The target is a helix-turn-helix domain-containing protein from Mycobacteriaceae.

Target sequence: MSLEQLSEIPDVAEVSAYAGIPEATLRWYRSKGKGPRSFRVGRKIRYRKADVLAWLDEQERTTAKGGVR

Starting minibinder sequence: SEEEKDRLSLSAYQALNRIAQEAKRMLASGVSVEKVRKFLKDNRTLLFFALEELADSESTRQMLRDIAEEAKDDMENIIDDHEAAMRAAQ

This is the structural model for those sequences.
């Protein structure tokens, strides 16, 4: 899934496909107060696209290694 | 311990996901909503019975019960999505 295919208010399945993180792991992150910021709309867990991207940027910033040669 | 809670909660979410994926395959194969709902309830019940027996504190058991209650909503989403798709196809 490309960035352009990710909707503005993705659900767990879309974020999983975009980030390559299993749905179970995303739900587990949420249960621990971790992962991208998430909220419920009715019974469905949703994210804002911007919050998914910001969380991924933070993972990159805090954990990156290598990147040259 | 917090490590036990992390381990059992991760196991719960992984198993719930496998149950959910099987339910989706069953619906796609034409299994009735009533049978799929029973499958979801039965497997959720068996899963949390087993997980609660592994827990060695009441605090951990309460966490597992909270996850089980949340899972009911997530599993009804599967049924709701299927029923909406059936109405749109009719």
């Amino acid at each position: 899934m490309s960035l352009e295919q990710l909707s503005e208010i993705p659900d767990v399945a879309e974020v999983s496909a975009y980030a390559g993180i299993p749905e179970a792991t995303l739900r587990w992150y949420r249960s621990k107060g971790k992962g991208p910021r998430s909220f419920r709309v009715g019974r469905k867990i949703r994210y804002r696209k911007a919050d998914v991207l910001a969380w991924l940027d933070e993972q990159e910033r805090t954990t990156a290694k290598g990147g040259v040669r | 311990s917090e490590e036990e809670k992390d381990r059992l909660s991760l196991s719960a979410y992984q198993a719930l996901n496998r149950i959910a994926q099987e339910a989706k395959r069953m619906l796609a194969s034409g299994v009735s909503v009533e049978k799929v709902r029973k499958f979801l309830k039965d497997n959720r019940t068996l899963l949390f019975f087993a997980l609660e027996e592994l827990a060695d504190s009441e605090s951990t058991r309460q966490m597992l019960r909270d996850i089980a209650e949340e899972a009911k909503d997530d599993m009804e989403n599967i049924i709701d999505d299927h029923e909406a798709a059936m109405r749109a196809a009719q």

Every structure and binding outcome here is computed, and none has been measured.

## Step 1

The short version for replacing binder serine 9 to aspartate, tyrosine 13 to leucine, glutamate 70 to valine and aspartate 80 to asparagine: much weaker predicted binding. In the parent sequence, Ser9 hydrogen-bonds to target Trp28, and Tyr13 lies against target Ala24, Arg27, Trp28 and Ser31. Binder Glu70 and Asp80 form salt bridges with target Arg40 and Arg43, respectively. The variant has no reliable pose, perhaps because it sheds a ring and both charges together. The starting sequence remains the parent.

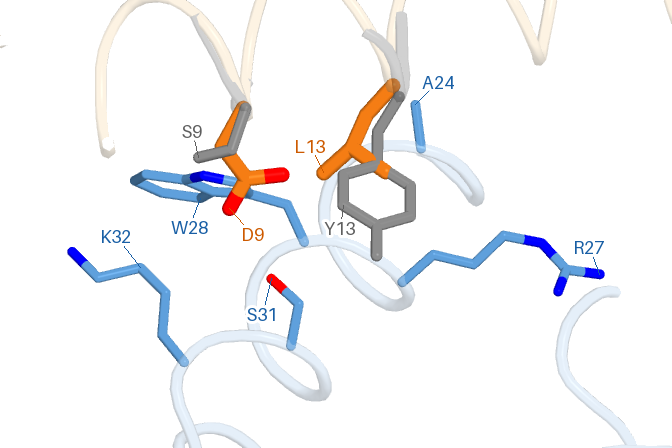
Tyrosine 13 to leucine and serine 9 to aspartate, overlaid on the parent's pose near target Ala24, Arg27, Trp28, Ser31 and Lys32, with old side chains gray, new ones orange and target residues blue. These views use one predicted model apiece and draw its polar contacts as dashes; the description keeps to bonds found in a majority of the models.

## Step 2

With aspartate 6 to proline, leucine 10 to lysine, aspartate 74 to phenylalanine and asparagine 77 to aspartate in place, the binder is predicted to fall far below the parent sequence. Originally, binder Asp6 and Leu10 rest on target Trp28, and Asp6 pairs with target Lys32. Binder Asp74 bridges target Arg27 and Arg40, while Asn77 hydrogen-bonds to target Arg43. No dependable complex emerges. Proline may disturb the first helix, and lysine brings positive charge to an already basic surface.

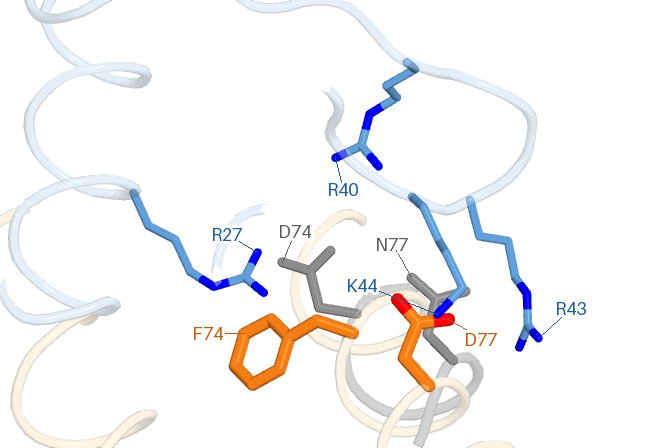
Asparagine 77 to aspartate and aspartate 74 to phenylalanine, with target Arg27, Arg40, Arg43 and Lys44.

## Step 3

Phenylalanine 39 to tryptophan, glutamate 69 to alanine, glutamate 76 to glutamine and asparagine 77 to aspartate together read as neutral for predicted binding. Binder positions 39 and 69 make no lasting target contact, and position 76 only grazes target Arg43. Binder Asp77 trades hydrogen bonds to that arginine and packing on target Lys44 for a salt bridge with the arginine, plausibly an even exchange. The parent sequence is kept.

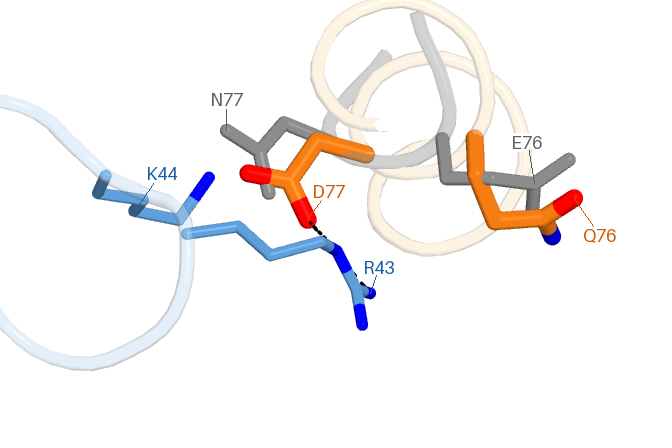
Asparagine 77 to aspartate and glutamate 76 to glutamine, with target Arg43 and Lys44.

## Step 4

Predicted binding after serine 9 to methionine and aspartate 81 to tyrosine is far worse than that of the parent sequence. Binder Ser9, on the first helix, had hydrogen-bonded to target Trp28, and Asp81, on the third, had paired with target Lys44. The model cannot place the variant with confidence. Either bulkier side chain could be responsible, since each displaces a polar contact.

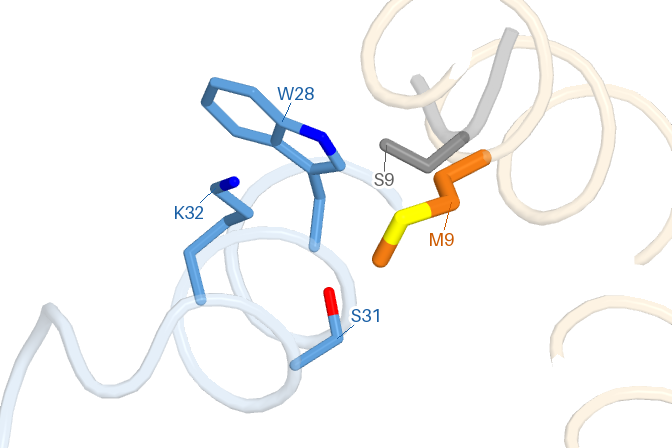
Serine 9 to methionine, with target Trp28, Ser31 and Lys32.

## Step 5

Assessed with tyrosine 13 to phenylalanine and glutamate 76 to glycine, the binder is predicted to perform like the parent sequence. Binder Phe13 keeps the packing against target Ala24, Arg27, Trp28 and Ser31, suggesting that the ring matters more than the hydroxyl. Position 76 stays marginal, and binder Asn77 loses its hydrogen bond to the target's Arg43 side chain at little apparent cost. Neither replacement is adopted.

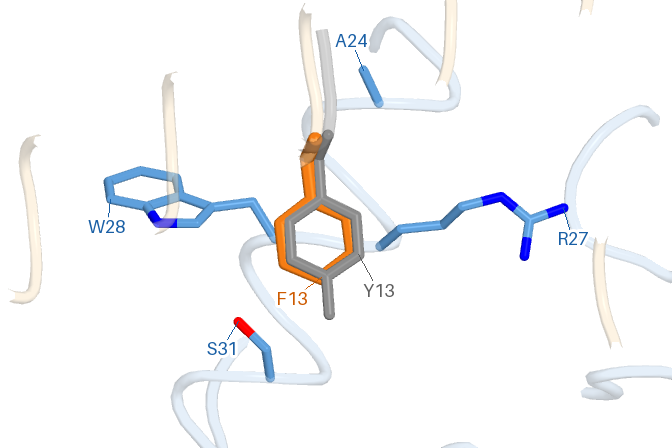
Tyrosine 13 to phenylalanine, with target Ala24, Arg27, Trp28 and Ser31.

## Step 6

In short, glutamate 70 to glutamine and aspartate 74 to asparagine give weaker predicted binding. Binder Gln70 no longer holds target Arg40, and Asn74 makes only a hydrogen bond to target Arg27 where aspartate paired with both arginines. The amides preserve shape but remove charge, so leaving the target's Arg40 without an acidic partner is a likely cause.

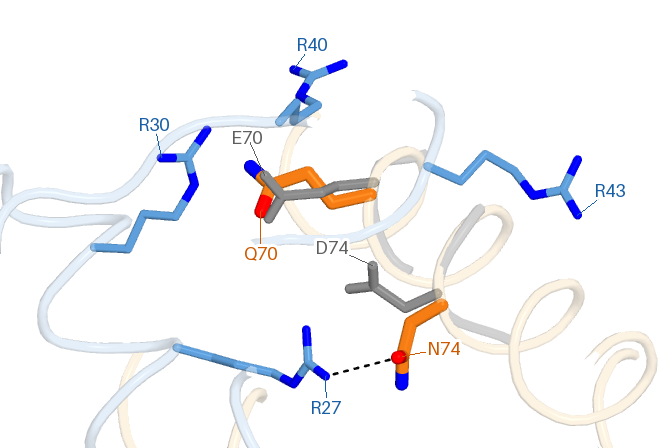
Aspartate 74 to asparagine and glutamate 70 to glutamine, with target Arg27, Arg30, Arg40 and Arg43.

## Step 7

With aspartate 74 to lysine, glutamate 76 to glycine, asparagine 77 to serine and aspartate 80 to tyrosine, the modelled binder underperforms the parent sequence by a wide margin. No credible pose is found. Lysine puts a positive charge where the binder had engaged target Arg27 and Arg40, while the replacements at 77 and 80 alter its hold on target Arg43. Repulsion and lost pairing may both contribute.

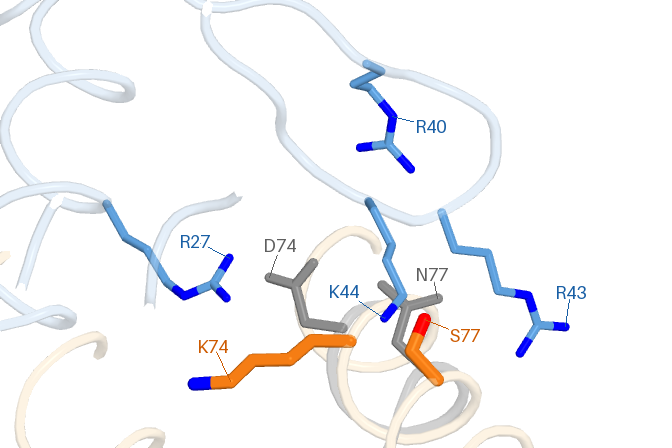
Aspartate 74 to lysine and asparagine 77 to serine, with target Arg27, Arg40, Arg43 and Lys44.

## Step 8

Leucine 10 to tyrosine, tyrosine 13 to histidine, glutamine 14 to glutamate and asparagine 77 to phenylalanine amount to a large loss in predicted binding. Binder Tyr10 still rests on target Trp28, and position 14 remains peripheral. Binder His13 gains a hydrogen bond to target Ser31 but loses contact with target Ala24. Binder Phe77 gives up target Arg43, and Asp81 loses its salt bridge to target Lys44. New contacts from binder Ile67 to target Ser31 and from Glu70 to the target's Arg40 backbone apparently do not compensate.

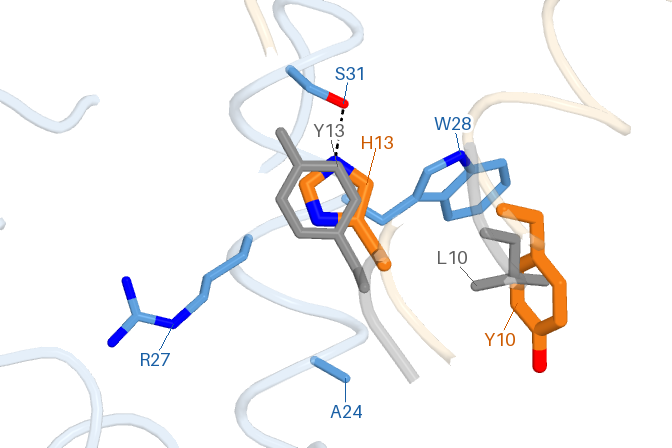
Tyrosine 13 to histidine and leucine 10 to tyrosine, with target Ala24, Arg27, Trp28 and Ser31.

## Step 9

After serine 9 to glutamate, threonine 60 to leucine, alanine 68 to phenylalanine and glutamate 76 to glutamine, computed binding is worse than that of the parent sequence. Binder Glu9 exchanges the hydrogen bond to target Trp28 for packing on it, a hydrogen bond to target Ser31 and a salt bridge with target Lys32. Positions 60 and 68 stay off the interface, and 76 stays at its edge. Elsewhere, binder Asp74 loses target Arg40 and Asn77 stops packing on target Arg43, which may outweigh the local gains.

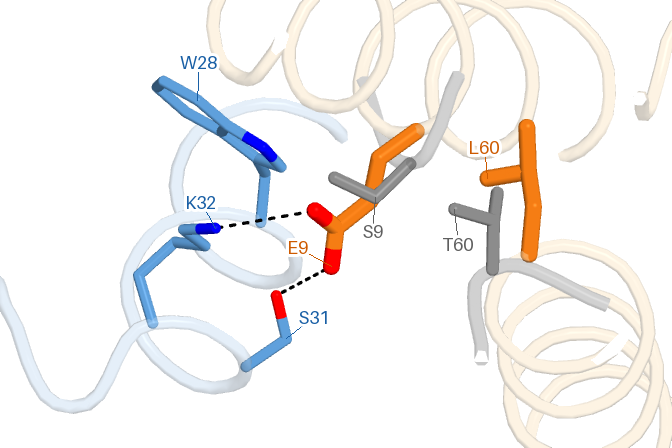
Serine 9 to glutamate and threonine 60 to leucine, with target Trp28, Ser31 and Lys32.

## Step 10

Evaluated with aspartate 6 to serine and glutamate 76 to histidine, the binder is predicted to underperform the parent sequence. Binder Ser6 hydrogen-bonds to target Lys32 but lacks aspartate's salt bridge and its packing on target Trp28. Binder His76 settles against target Arg43, while Asn77 loses a hydrogen bond to it. Step 5 tolerates that last loss, making position 6 the likelier, though unproven, cause.

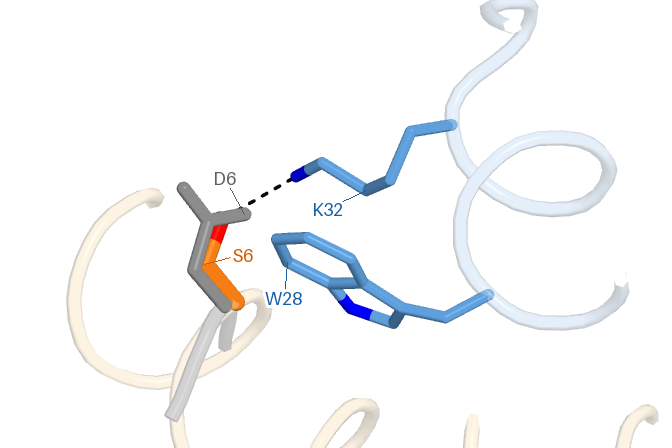
Aspartate 6 to serine, with target Trp28 and Lys32.

## Step 11

The short version for alanine 20 to aspartate and aspartate 74 to glutamate: stronger predicted binding. The longer binder Glu74 packs along target Arg27 and keeps a salt bridge to it, while binder Asp73 takes over the pairing with target Arg40. Binder Asp20 makes no steady contact, though its charge may suit the basic target. Their separate effects are unknown, and both enter the new parent sequence.

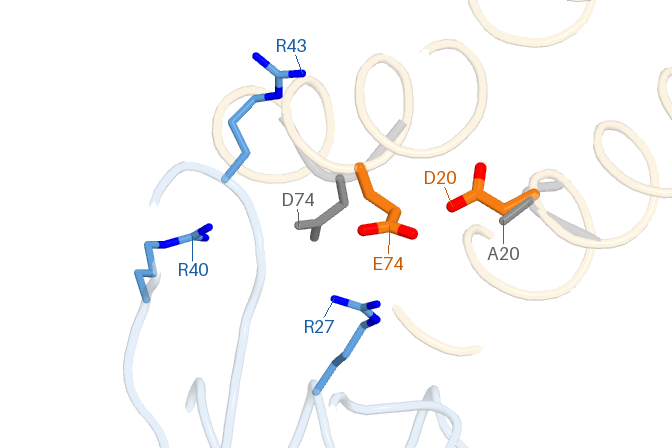
Aspartate 74 to glutamate and alanine 20 to aspartate, with target Arg27, Arg40 and Arg43.

## Step 12

With serine 9 to alanine, tyrosine 13 to methionine, glutamate 22 to arginine and glutamate 74 to aspartate in place, the binder is predicted to trail the parent sequence by far. Its pose becomes uncertain. Binder position 22 had no steady contact, and Asp74 merely restores the starting residue. Suspicion therefore falls on losing the Ser9 hydroxyl and Tyr13 ring, both of which engage target Trp28.

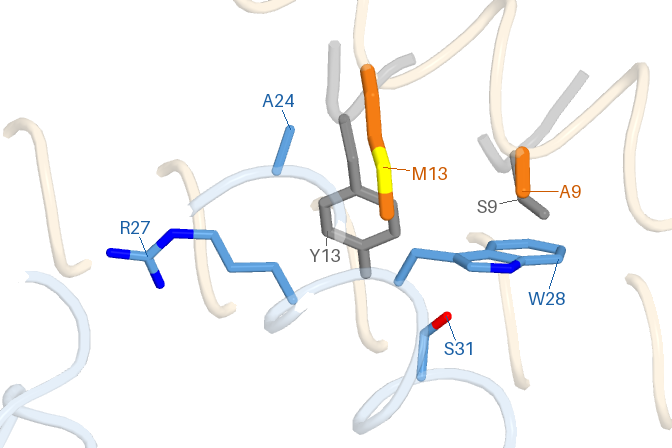
Tyrosine 13 to methionine and serine 9 to alanine, with target Ala24, Arg27, Trp28 and Ser31.

## Step 13

Glutamate 2 to leucine, aspartate 6 to leucine, leucine 10 to isoleucine and glutamate 74 to arginine add up to a large predicted loss. No trustworthy pose remains. The binder drops the acids near target Lys32, reshapes its packing on target Trp28 and puts an arginine where it had paired with target Arg27. Poorer charge matching is a plausible explanation.

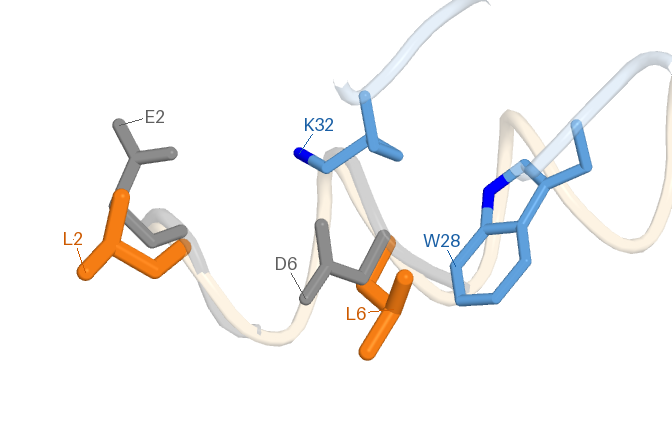
Aspartate 6 to leucine and glutamate 2 to leucine, overlaid on the parent's pose near target Trp28 and Lys32.

## Step 14

Binding after tyrosine 13 to serine and asparagine 17 to histidine is modelled as far worse than that of the parent sequence. The variant cannot be placed reliably. Serine is probably too small to cover the target helix as binder Tyr13 does, although histidine could also crowd target Ala24, which binder Asn17 had touched.

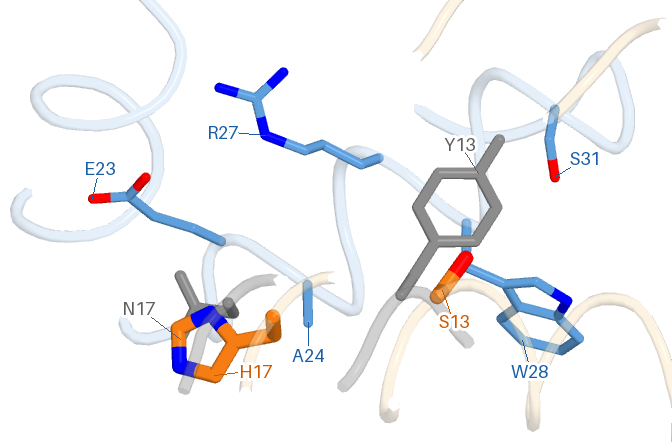
Tyrosine 13 to serine and asparagine 17 to histidine, with target Glu23, Ala24, Arg27, Trp28 and Ser31.

## Step 15

Assessed with tyrosine 13 to arginine and glutamine 21 to glutamate, the binder is predicted to perform far below the parent sequence. Binder Arg13 packs on target Arg27 and Trp28 but misses Ala24 and Ser31, and binder Glu21 sits near the like-charged target Glu23. Binder Ser9, Asn17 and Glu70 also lose their contacts with target Trp28, Ala24 and Arg40, respectively. Reduced packing and repulsion probably combine.

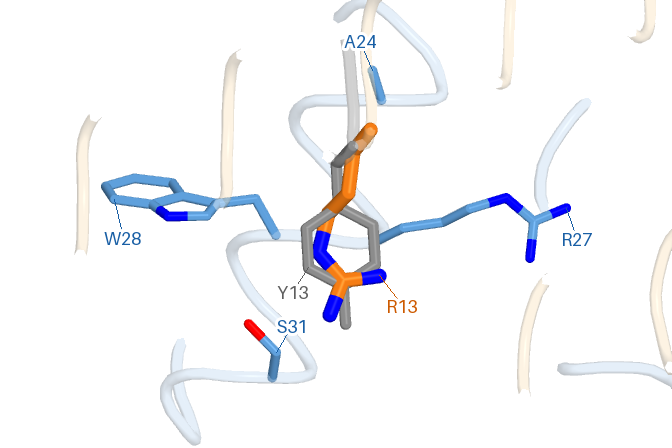
Tyrosine 13 to arginine, with target Ala24, Arg27, Trp28 and Ser31.

## Step 16

In brief, alanine 23 to glycine, glutamate 34 to serine, leucine 54 to glycine and glutamate 74 to phenylalanine give better predicted binding. Only binder position 74 touches the target steadily. Its phenylalanine packs on target Arg27 in place of the salt bridge, and an aromatic ring can stack favorably with arginine. Binder Glu70 loses target Arg40, but Asp73 still pairs with it. The contacts do not fully explain the gain, and Phe74 also appears in the much weaker step 2 variant, so it cannot take sole credit. All four replacements join the parent sequence.

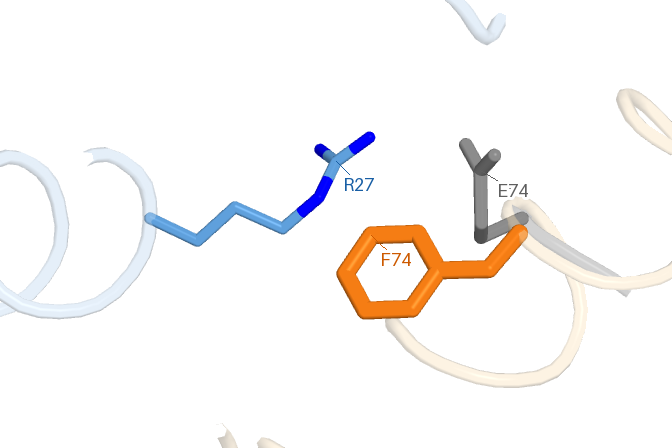
Glutamate 74 to phenylalanine, with target Arg27.

## Step 17

With arginine 65 to lysine and asparagine 77 to aspartate, the binder is predicted to underperform the parent sequence. Binder position 65 stays out of steady contact. Binder Asp77 forms a salt bridge with target Lys44 but gives up asparagine's packing and backbone hydrogen bond at target Arg43. In the neutral step 3 variant, aspartate still engages that arginine, so losing it may explain the difference. The parent sequence stands.

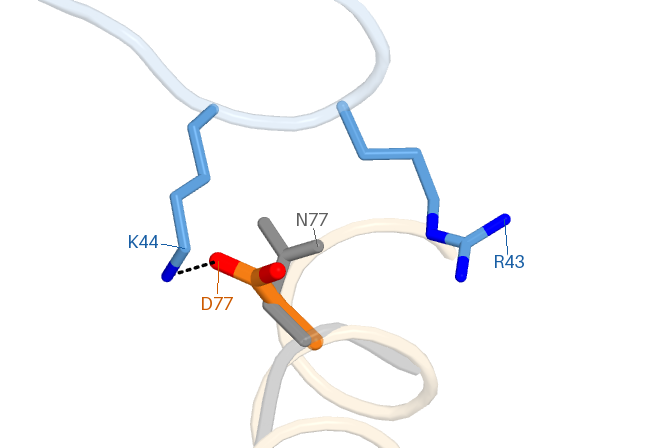
Asparagine 77 to aspartate, with target Arg43 and Lys44.

## Final design

The best design comes from step 16 and carries Asp20, Gly23, Ser34, Gly54 and Phe74. It has a confidently modelled interface and is predicted to bind far better than the starting sequence.

Final sequence: SEEEKDRLSLSAYQALNRIDQEGKRMLASGVSVSKVRKFLKDNRTLLFFALEEGADSESTRQMLRDIAEEAKDFMENIIDDHEAAMRAAQ

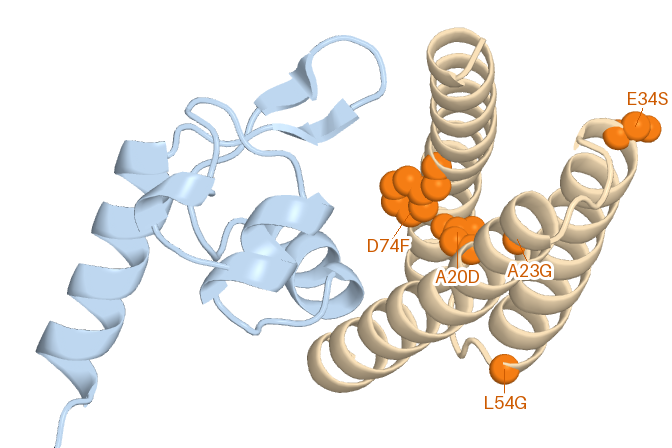
The whole final complex, with the target pale blue, the binder pale orange and side chains that differ from the start as orange spheres.

The predictions favor a binder whose first helix covers the target helix around Trp28. That calls for tyrosine or phenylalanine at binder position 13, supported by Leu10, a small hydrogen-bonding Ser9, and Asp6 paired with target Lys32.

On the third helix, they favor acids facing the target's basic residues: binder Asp73 for Arg40, Asp80 for Arg43 and Asp81 for Lys44. Binder Asn77 suits the backbone of target Arg43. Position 74 does best with glutamate or phenylalanine packed against target Arg27, while position 76 is comparatively permissive.

The predictions disfavor losing the six-membered ring at binder position 13, placing positive charge at 74 or an acid beside target Glu23, and leaving target Arg40 or Arg43 without partners. Because every step combines replacements, these preferences remain inferences.